# Fitting a nanobody to an HNH endonuclease

This site on an HNH endonuclease mixes oily side chains with charged ones, spread over helices, strands and loops. A binder must cover the nonpolar surface without leaving polar groups buried and unpaired. All structures and outcomes here are computed predictions, not measurements.

Target sequence, possibly a single domain: MVKTYVKDGIEYTSSNHRMIYNPEFHFKHNKAWTLKDIAYLCGMWESTKKKDISLALGRTEGTCMSKVCGLKKRGEFNRYKRMFKEV

Starting nanobody: QVQLVESGGGLVQAGGSLRLSCAASGRTFSDFTMGWFRQAPGKERDIVAAIHDEDGKGYYADSVKGRFTISRDNAKNTVYLQMNSLKPEDTAVYYCNALYFPLRSGSFGNSWGQGTQVTVSS

Backbone model:
């Protein structure tokens, strides 16, 4: 059982203070990942807070972490990271 | 390649308001995500707000929700950040960020503006 708390009307996990699924923030929940969003996820992953990536993509932190984990297991993470060019 | 130019920063007393602008130039692109980030001295760069083409709604960091409004003028390729009820804690360099549909190489371009200073005096 995941313990949660509410702050200013928003529900968070007690253990790591991550926002629970909230449609006002996570507008791409259960939608297919686009190539643009995967490139953003991988390119920003190592330089940007996970909560900020979560907000920018409209997906929970857990979803973003699971996606990166899957990409790394399949050996795809670095390929997508290289598609993301700092200009 | 898209160039981003921020403007509208400055010095303002606590409780005041500022409006930041981020003009995108260079090319018309079919799909991009734009947002505002900020960085205070000695701190990491944090997201402030993002706007998405799919629903046109602004999404905000908890610390600014209810006080800041992001909006977009597609005809001008410009994103705005209206900042109300400013607090000393909002003092930072504010950066515009954009991720664009592919560069000539087939990669996605990620651009940052040079930043605009916002200073909120107590």
């Amino acid at each position: 059982m995941v313990k949660t708390y509410v702050k200013d009307g928003i529900e968070y996990t007690s253990s790591n203070h991550r926002m629970i699924y909230n449609p006002e923030f996570h507008f791409k929940h259960n939608k297919a990942w686009t190539l643009k969003d995967i490139a953003y996820l991988c390119g920003m992953w190592e330089s940007t807070k996970k909560k900020d990536i979560s907000l920018a993509l409209g997906r929970t932190e857990g979803t973003c972490m699971s996606k990166v984990c899957g990409l790394k297991k399949r050996g795809e993470f670095n390929r997508y990271k290289r598609m993301f060019k700092e200009v | 390649q898209v160039q981003l130019v921020e403007s509208g920063g400055g010095l303002v007393q606590a409780g005041g308001s500022l409006r930041l602008s981020c003009a995108a130039s260079g090319r018309t692109f079919s799909d991009f995500t734009m947002g505002w980030f900020r960085q205070a001295p000695g701190k990491e760069r944090d997201i402030v707000a993002a706007i998405h083409d799919e629903d046109g709604k602004g999404y905000y960091a908890d610390s600014v929700k209810g006080r800041f409004t992001i909006s977009r003028d597609n005809a001008k390729n410009t994103v705005y950040l209206q900042m109300n009820s400013l607090k000393p804690e909002d003092t930072a360099v504010y950066y515009c960020n954009a991720l664009y549909f592919p560069l000539r190489s087939g990669s996605f371009g990620n651009s940052w503006g040079q930043g605009t200073q916002v200073t909120v005096s107590s």

Numbering is sequential along each chain, without an antibody scheme. Each step makes one substitution in the running best, initially the starting nanobody, and is compared with it.

## N110L

Problem: Binder Asn110, in CDR3, packs on target Phe84, hydrogen-bonds to Glu86 and pairs backbones with Lys85 and Val87. What would you expect N110L to do to binding?

Solution: Probably weaken it, so it is dropped. Leucine keeps the backbone pairing and rests against Glu86, but loses the hydrogen bond to it, the likely cost.

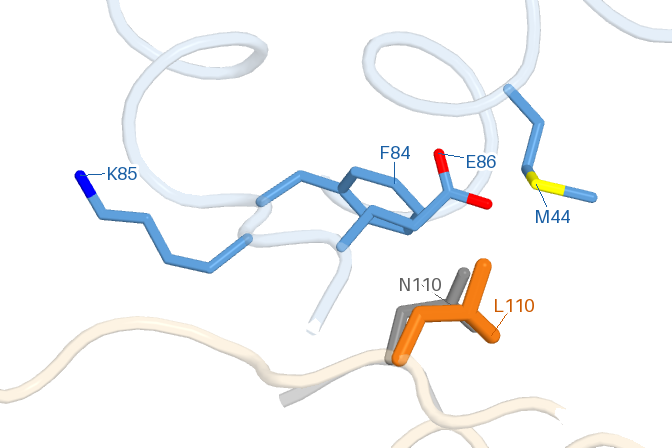
N110L beside target Phe84, Lys85 and Glu86, with the old side chain gray, the new one orange and target residues blue. Each close-up shows one of several predicted models, with close polar atoms joined by dashes; some don't hold up in repeat predictions, and the text doesn't count them.

## E54F

Problem: Binder Glu54, in CDR2, forms a salt bridge with target Lys28. How does E54F alter predicted recognition?

Solution: Predicted recognition worsens, and the running best stays. The variant's placement is uncertain, but phenylalanine cannot supply the charge pairing, which may explain the decline.

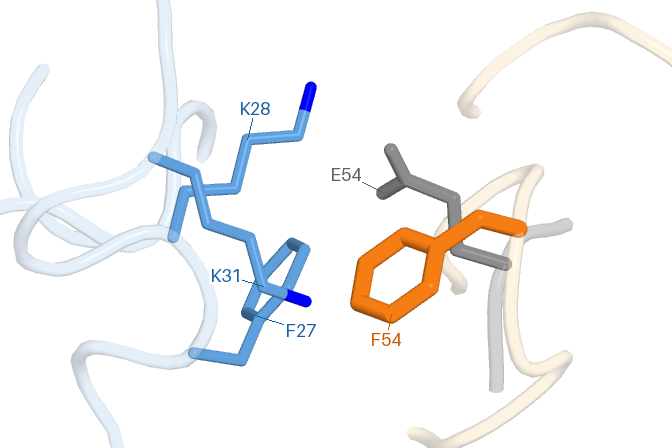
E54F laid onto the earlier design's pose, near target Phe27, Lys28 and Lys31.

## S111N

Problem: Binder Ser111, in CDR3, grazes target Val87. How does predicted binding shift, if at all, with S111N?

Solution: Predicted binding shifts sharply downward, so serine stays. No reliable complex emerges, and serine's faint contact does not explain the loss.

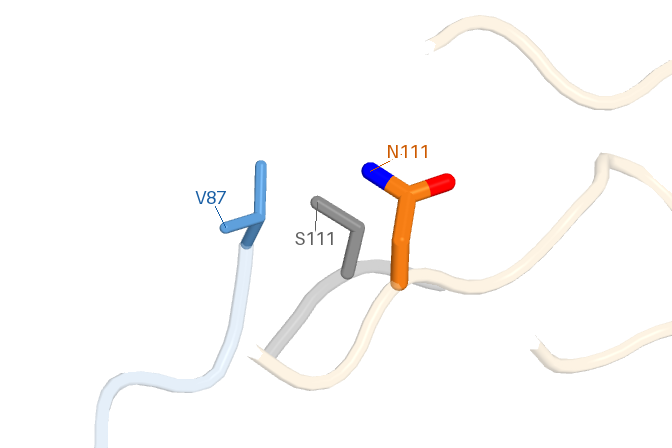
S111N beside target Val87.

## H52F

Problem: Binder His52, in CDR2, packs on target Phe27 and Ala56 and hydrogen-bonds to the Ala56 backbone. Is predicted binding increased, decreased or unchanged by H52F?

Solution: Greatly decreased in the prediction, so histidine stays. The variant cannot be placed with confidence. Phenylalanine offers a ring without nitrogens, so the missing hydrogen bond is a plausible cause.

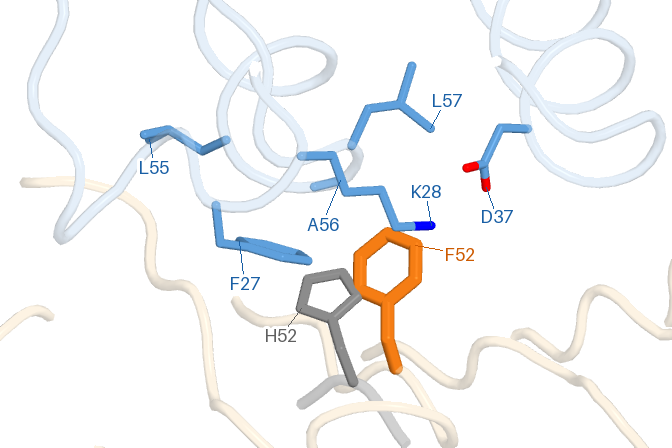
H52F among target Phe27, Leu55, Ala56 and Leu57.

## G109Y

Problem: Binder Gly109, in CDR3, lightly touches target Lys85 and Val87. What consequence does G109Y have for modelled binding?

Solution: Essentially none is predicted, and glycine stays. Tyrosine packs on both residues, and binder Tyr59 reaches target Leu55. However, binder Gln1 and Leu103 lose their respective contacts with Val87 and Lys85, perhaps cancelling the gain.

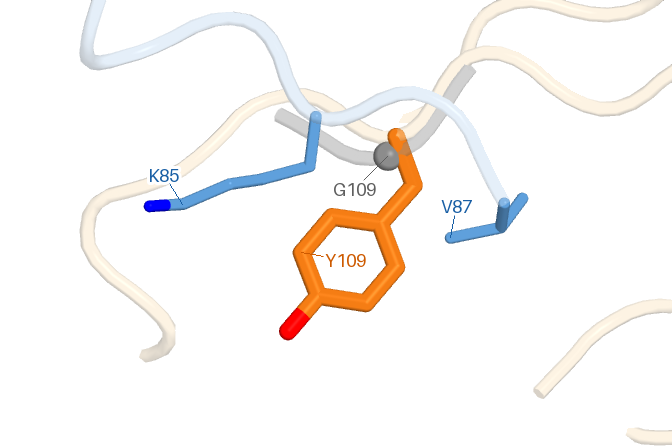
G109Y beside target Lys85 and Val87.

## F32Y

Problem: Binder Phe32, in CDR1, just brushes target Lys36. Does F32Y give a stronger predicted binder, a weaker one, or no change?

Solution: A much weaker predicted binder, which is set aside. Its pose is doubtful, and the original contact does not explain why an added hydroxyl costs so much.

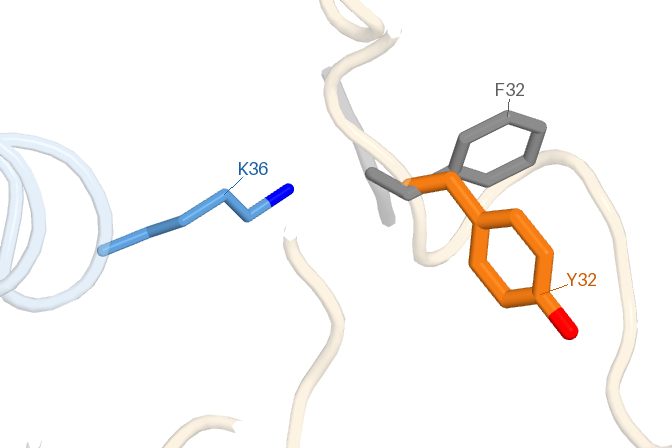
F32Y beside target Lys36.

## Y59V

Problem: Binder Tyr59, in CDR2, lies against target Glu24 and Phe27. What would you expect Y59V to do to binding?

Solution: Probably strengthen it, and this becomes the running best. Valine keeps Phe27 and trades Glu24 for Leu55, while binder His52 gains target Leu57. A compact nonpolar group seems to suit this oily patch.

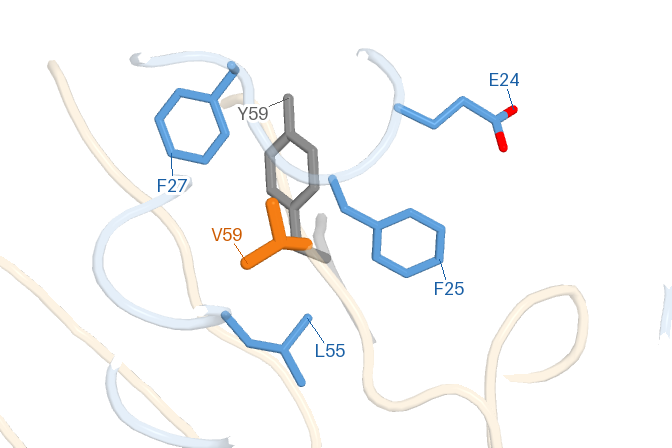
Y59V near target Glu24, Phe25, Phe27 and Leu55.

## L99Y

Problem: Binder Leu99, in CDR3, packs on target Lys36, Tyr40 and Phe84. How does L99Y alter predicted recognition?

Solution: Predicted recognition improves, and L99Y joins Y59V in the running best. Tyrosine keeps that packing and hydrogen-bonds to the backbone of Lys36 and Tyr40, probably anchoring the ring. Binder Trp112 also gains a hydrogen bond to target Glu86, although His52 loses target Leu57 and binder Tyr100 loses target Val87.

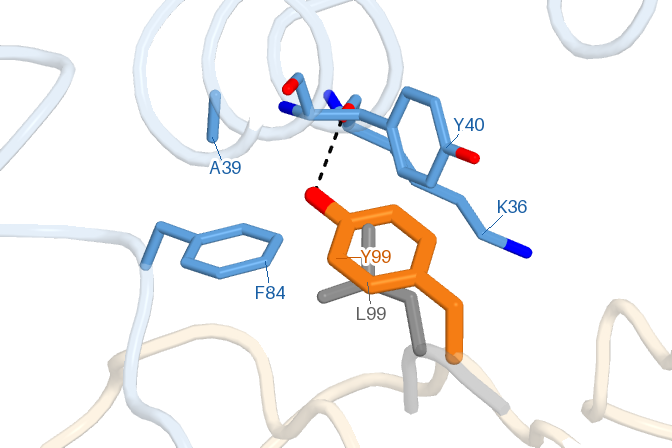
L99Y among target Lys36, Ala39, Tyr40 and Phe84.

## S111R

Problem: Binder Ser111 still only skims target Val87. How does predicted binding shift with S111R?

Solution: Predicted binding hardly shifts, so serine stays. Arginine packs on Val87 and hydrogen-bonds to its backbone, but binder Leu103 loses contact there. Size alone therefore seems unlikely to explain the asparagine result, though that came in an earlier design.

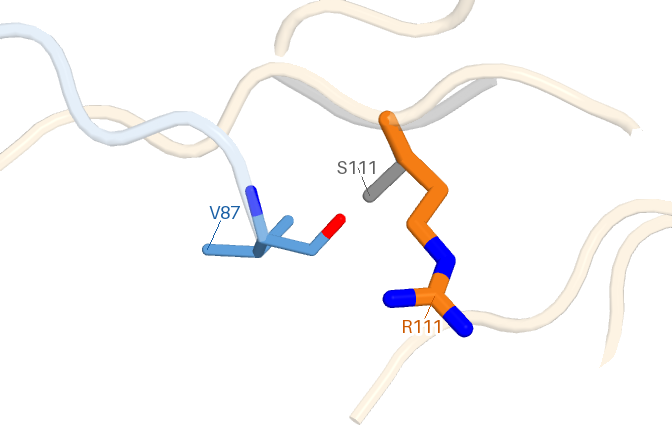
S111R beside target Val87.

## K57S

Problem: Binder Lys57, in CDR2, makes marginal contact with target Glu24. Is predicted binding increased, decreased or unchanged by K57S?

Solution: Roughly unchanged in the prediction, and lysine stays. Serine has no lasting target contact, and binder Val59 loses target Leu55. The lysine's charge apparently contributes little.

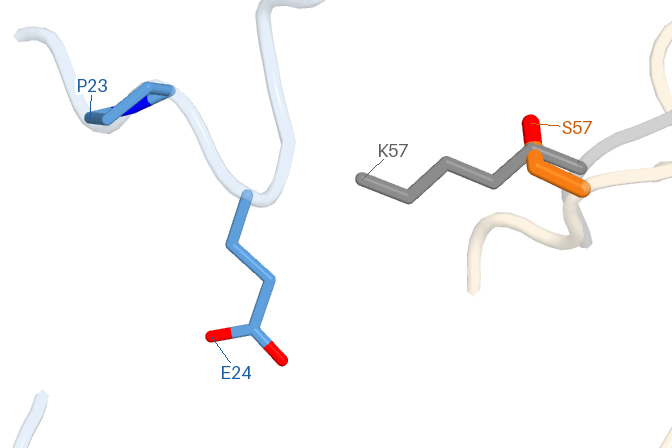
K57S near target Pro23 and Glu24.

## G109D

Problem: Binder Gly109 sits loosely by target Lys85 and Val87. What consequence does G109D have for modelled binding?

Solution: Little or none is predicted, so glycine stays. Aspartate packs on Val87 without forming a salt bridge to Lys85, and binder Leu103 loses both residues. As with tyrosine, new packing seems merely to replace old.

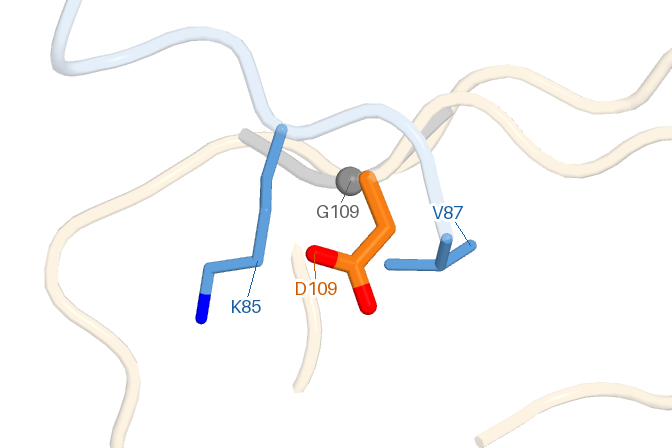
G109D beside target Lys85 and Val87.

## F108Y

Problem: Binder Phe108, in CDR3, packs on target Leu35, Lys36 and Ala39 and pairs backbones with Met83 and Lys85. Does F108Y give a stronger predicted binder, a weaker one, or no change?

Solution: No appreciable predicted change, and phenylalanine stays. Tyrosine preserves these contacts and adds a hydrogen bond to the Lys36 backbone, which may only repay the cost of taking its hydroxyl out of water.

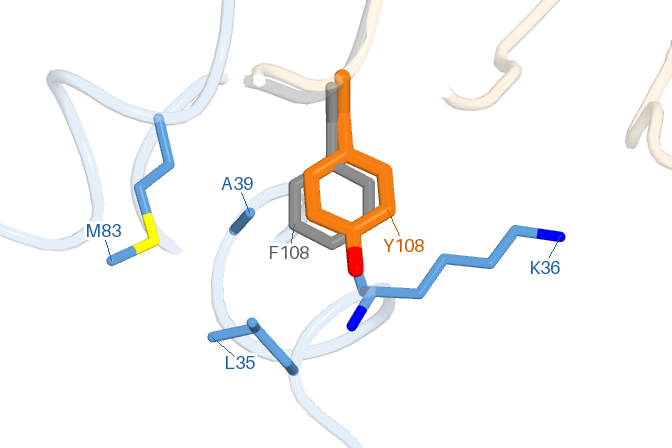
F108Y among target Leu35, Lys36, Ala39 and Met83.

## Y99W

Problem: Binder Tyr99 packs on target Lys36, Tyr40 and Phe84 and hydrogen-bonds to the backbone of the first two. What would you expect Y99W to do to binding?

Solution: Probably weaken it greatly, so tyrosine stays. Tryptophan still touches Lys36 and Tyr40, but loses the hydrogen bonds and trades Phe84 for Ala56. Binder Trp112 and Leu103 lose target Glu86 and Val87, respectively. The larger ring likely fits poorly.

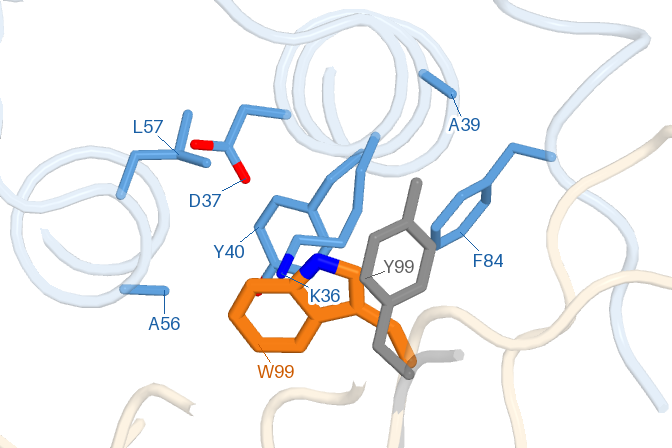
Y99W among target Lys36, Tyr40, Ala56 and Phe84.

## K57V

Problem: Binder Lys57 scarcely reaches target Glu24. How does K57V alter predicted recognition?

Solution: Predicted recognition is about the same, and lysine stays. Like serine, valine makes no persistent target contact, suggesting a peripheral position.

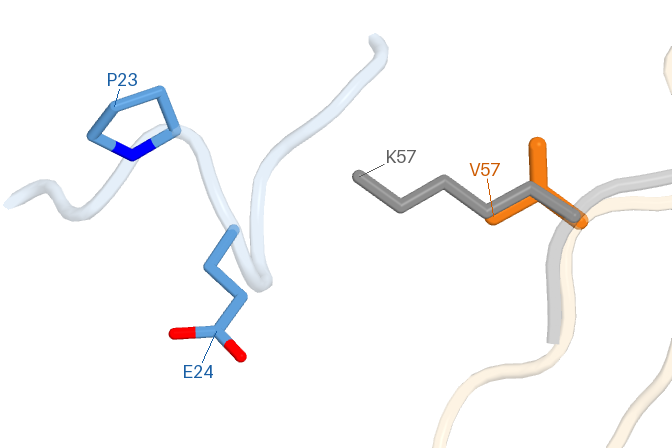
K57V near target Pro23 and Glu24.

## N110H

Problem: Binder Asn110 lies along target Phe84 to Val87, hydrogen-bonding to Glu86. How does predicted binding shift with N110H?

Solution: Predicted binding shifts far downward, so asparagine stays. Histidine keeps the backbone pairing and adds packing, but bonds to Glu86 through that residue's backbone instead. Binder His52 regains target Leu57, while binder Thr33, Leu103 and Trp112 lose target Lys36, Lys85 and Glu86, respectively. Neither replacement seems to reproduce asparagine's compact polar fit.

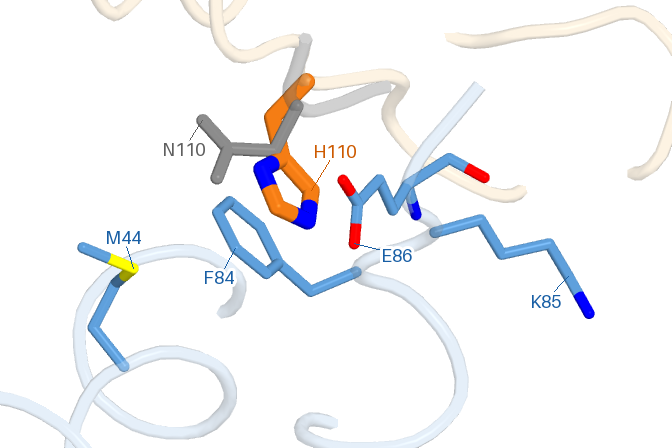
N110H near target Met44, Phe84, Lys85 and Glu86.

## F101G

Problem: Binder Phe101, in CDR3, has no consistent target contact. Is predicted binding increased, decreased or unchanged by F101G?

Solution: Increased in the prediction, and F101G enters the running best. Glycine only grazes target Lys36, but binder Asp31 gains a backbone hydrogen bond to Lys36, and Ser111 bonds to the target's Val87 backbone. Binder Thr33 loses its bond to Lys36, and Leu103 leaves Lys85 and Val87. Removing the ring may let the loops settle differently.

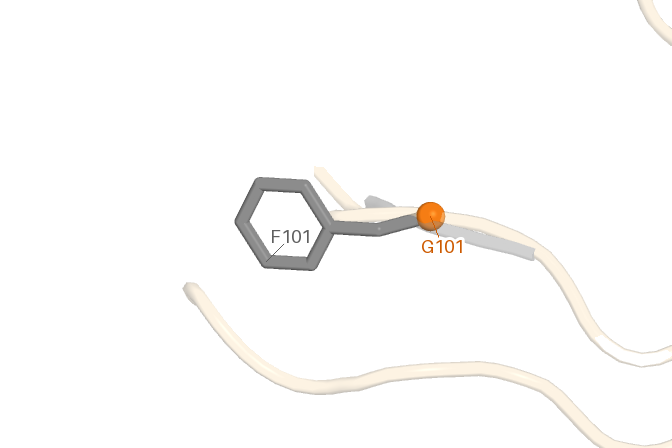
F101G, with no target residue close enough to be drawn.

## S107L

Problem: Binder Ser107, in CDR3, packs on target Met83 and Lys85. What consequence does S107L have for modelled binding?

Solution: Virtually none is predicted, and serine stays. Leucine touches the same pair, so its extra bulk apparently adds little. At target Val87, binder Gln1 gains packing while Ser111 loses its hydrogen bond.

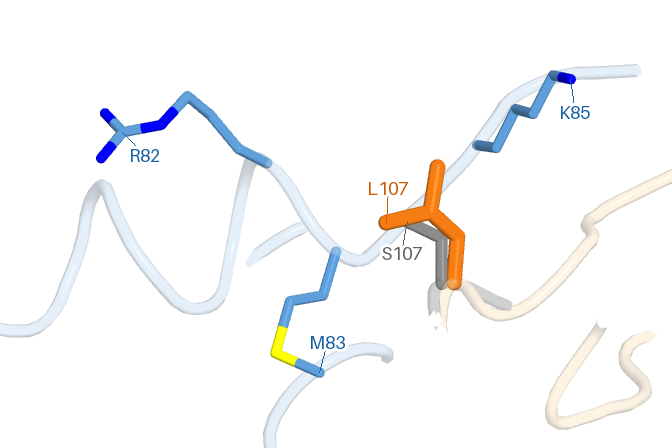
S107L near target Arg82, Met83 and Lys85.

## D31N

Problem: Binder Asp31, in CDR1, hydrogen-bonds through its backbone to target Lys36. Does D31N give a stronger predicted binder, a weaker one, or no change?

Solution: No clear predicted change, so aspartate stays. Asparagine keeps the bond, presumably because it needs no particular side chain. Binder Asp53 loses its salt bridge to Lys36 and Ser111 its bond to target Val87, without evident cost.

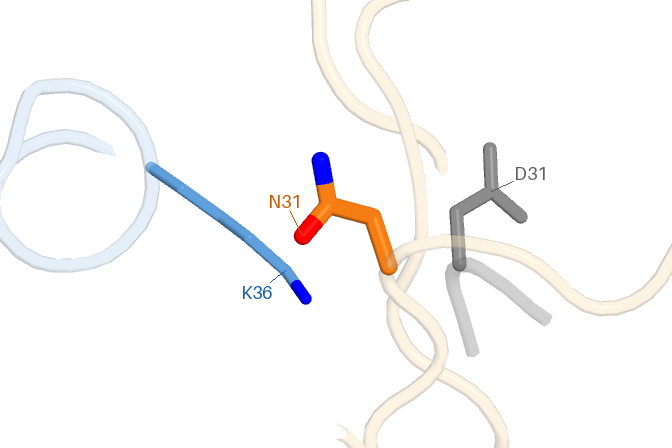
D31N beside target Lys36.

## Y99D

Problem: Binder Tyr99 combines packing on target Lys36, Tyr40 and Phe84 with hydrogen bonds to the helix backbone. What would you expect Y99D to do to binding?

Solution: Probably weaken it severely, so tyrosine stays. No dependable pose is found. Aspartate likely lacks the reach and nonpolar surface needed, and would put a charge among aromatic rings.

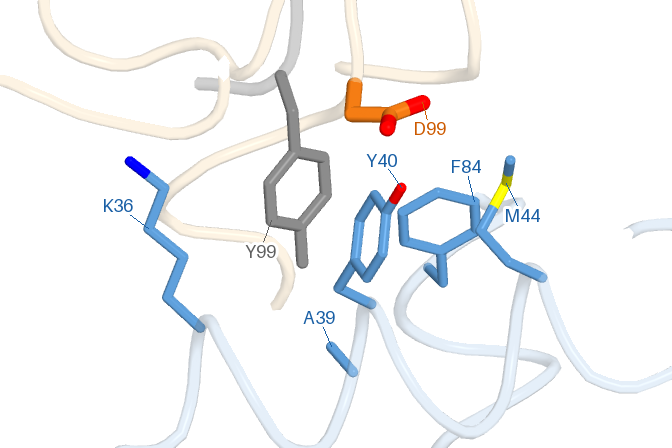
Y99D among target Lys36, Tyr40, Met44 and Phe84.

## The resulting design

The overall best carries Y59V, L99Y and F101G. It is predicted to bind far better than the starting nanobody, with a confidently modelled interface.

Final sequence: QVQLVESGGGLVQAGGSLRLSCAASGRTFSDFTMGWFRQAPGKERDIVAAIHDEDGKGVYADSVKGRFTISRDNAKNTVYLQMNSLKPEDTAVYYCNAYYGPLRSGSFGNSWGQGTQVTVSS

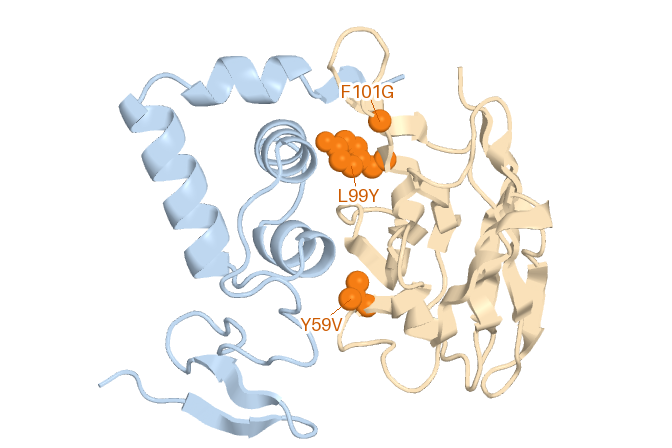
The whole final complex, with the target pale blue, the binder pale orange and side chains that differ from the start as orange spheres.

## What this target wants

The predictions favor a CDR3 that pairs backbones with target Met83, Lys85 and Val87 while covering the helix around Lys36. On the binder, this calls for tyrosine at 99, asparagine at 110 and glycine rather than phenylalanine at 101. Either phenylalanine or tyrosine serves at 108.

In CDR2, they favor histidine at 52 to bond to the target's Ala56 backbone, and compact valine at 59 against target Phe27. Binder Glu54 is worth keeping, although its salt bridge is not among the final contacts. The framework contributes too, though it goes untested: binder Asp46 pairs with target Lys49, and binder Ile47 packs on target Asp52, Leu55 and Ala56.

Binder positions 31, 57, 107 and 109 tolerate the substitutions tried without predicted gain. The predictions argue against tryptophan or aspartate at 99, leucine or histidine at 110, phenylalanine at 52 or 54, tyrosine at 32 and asparagine at 111.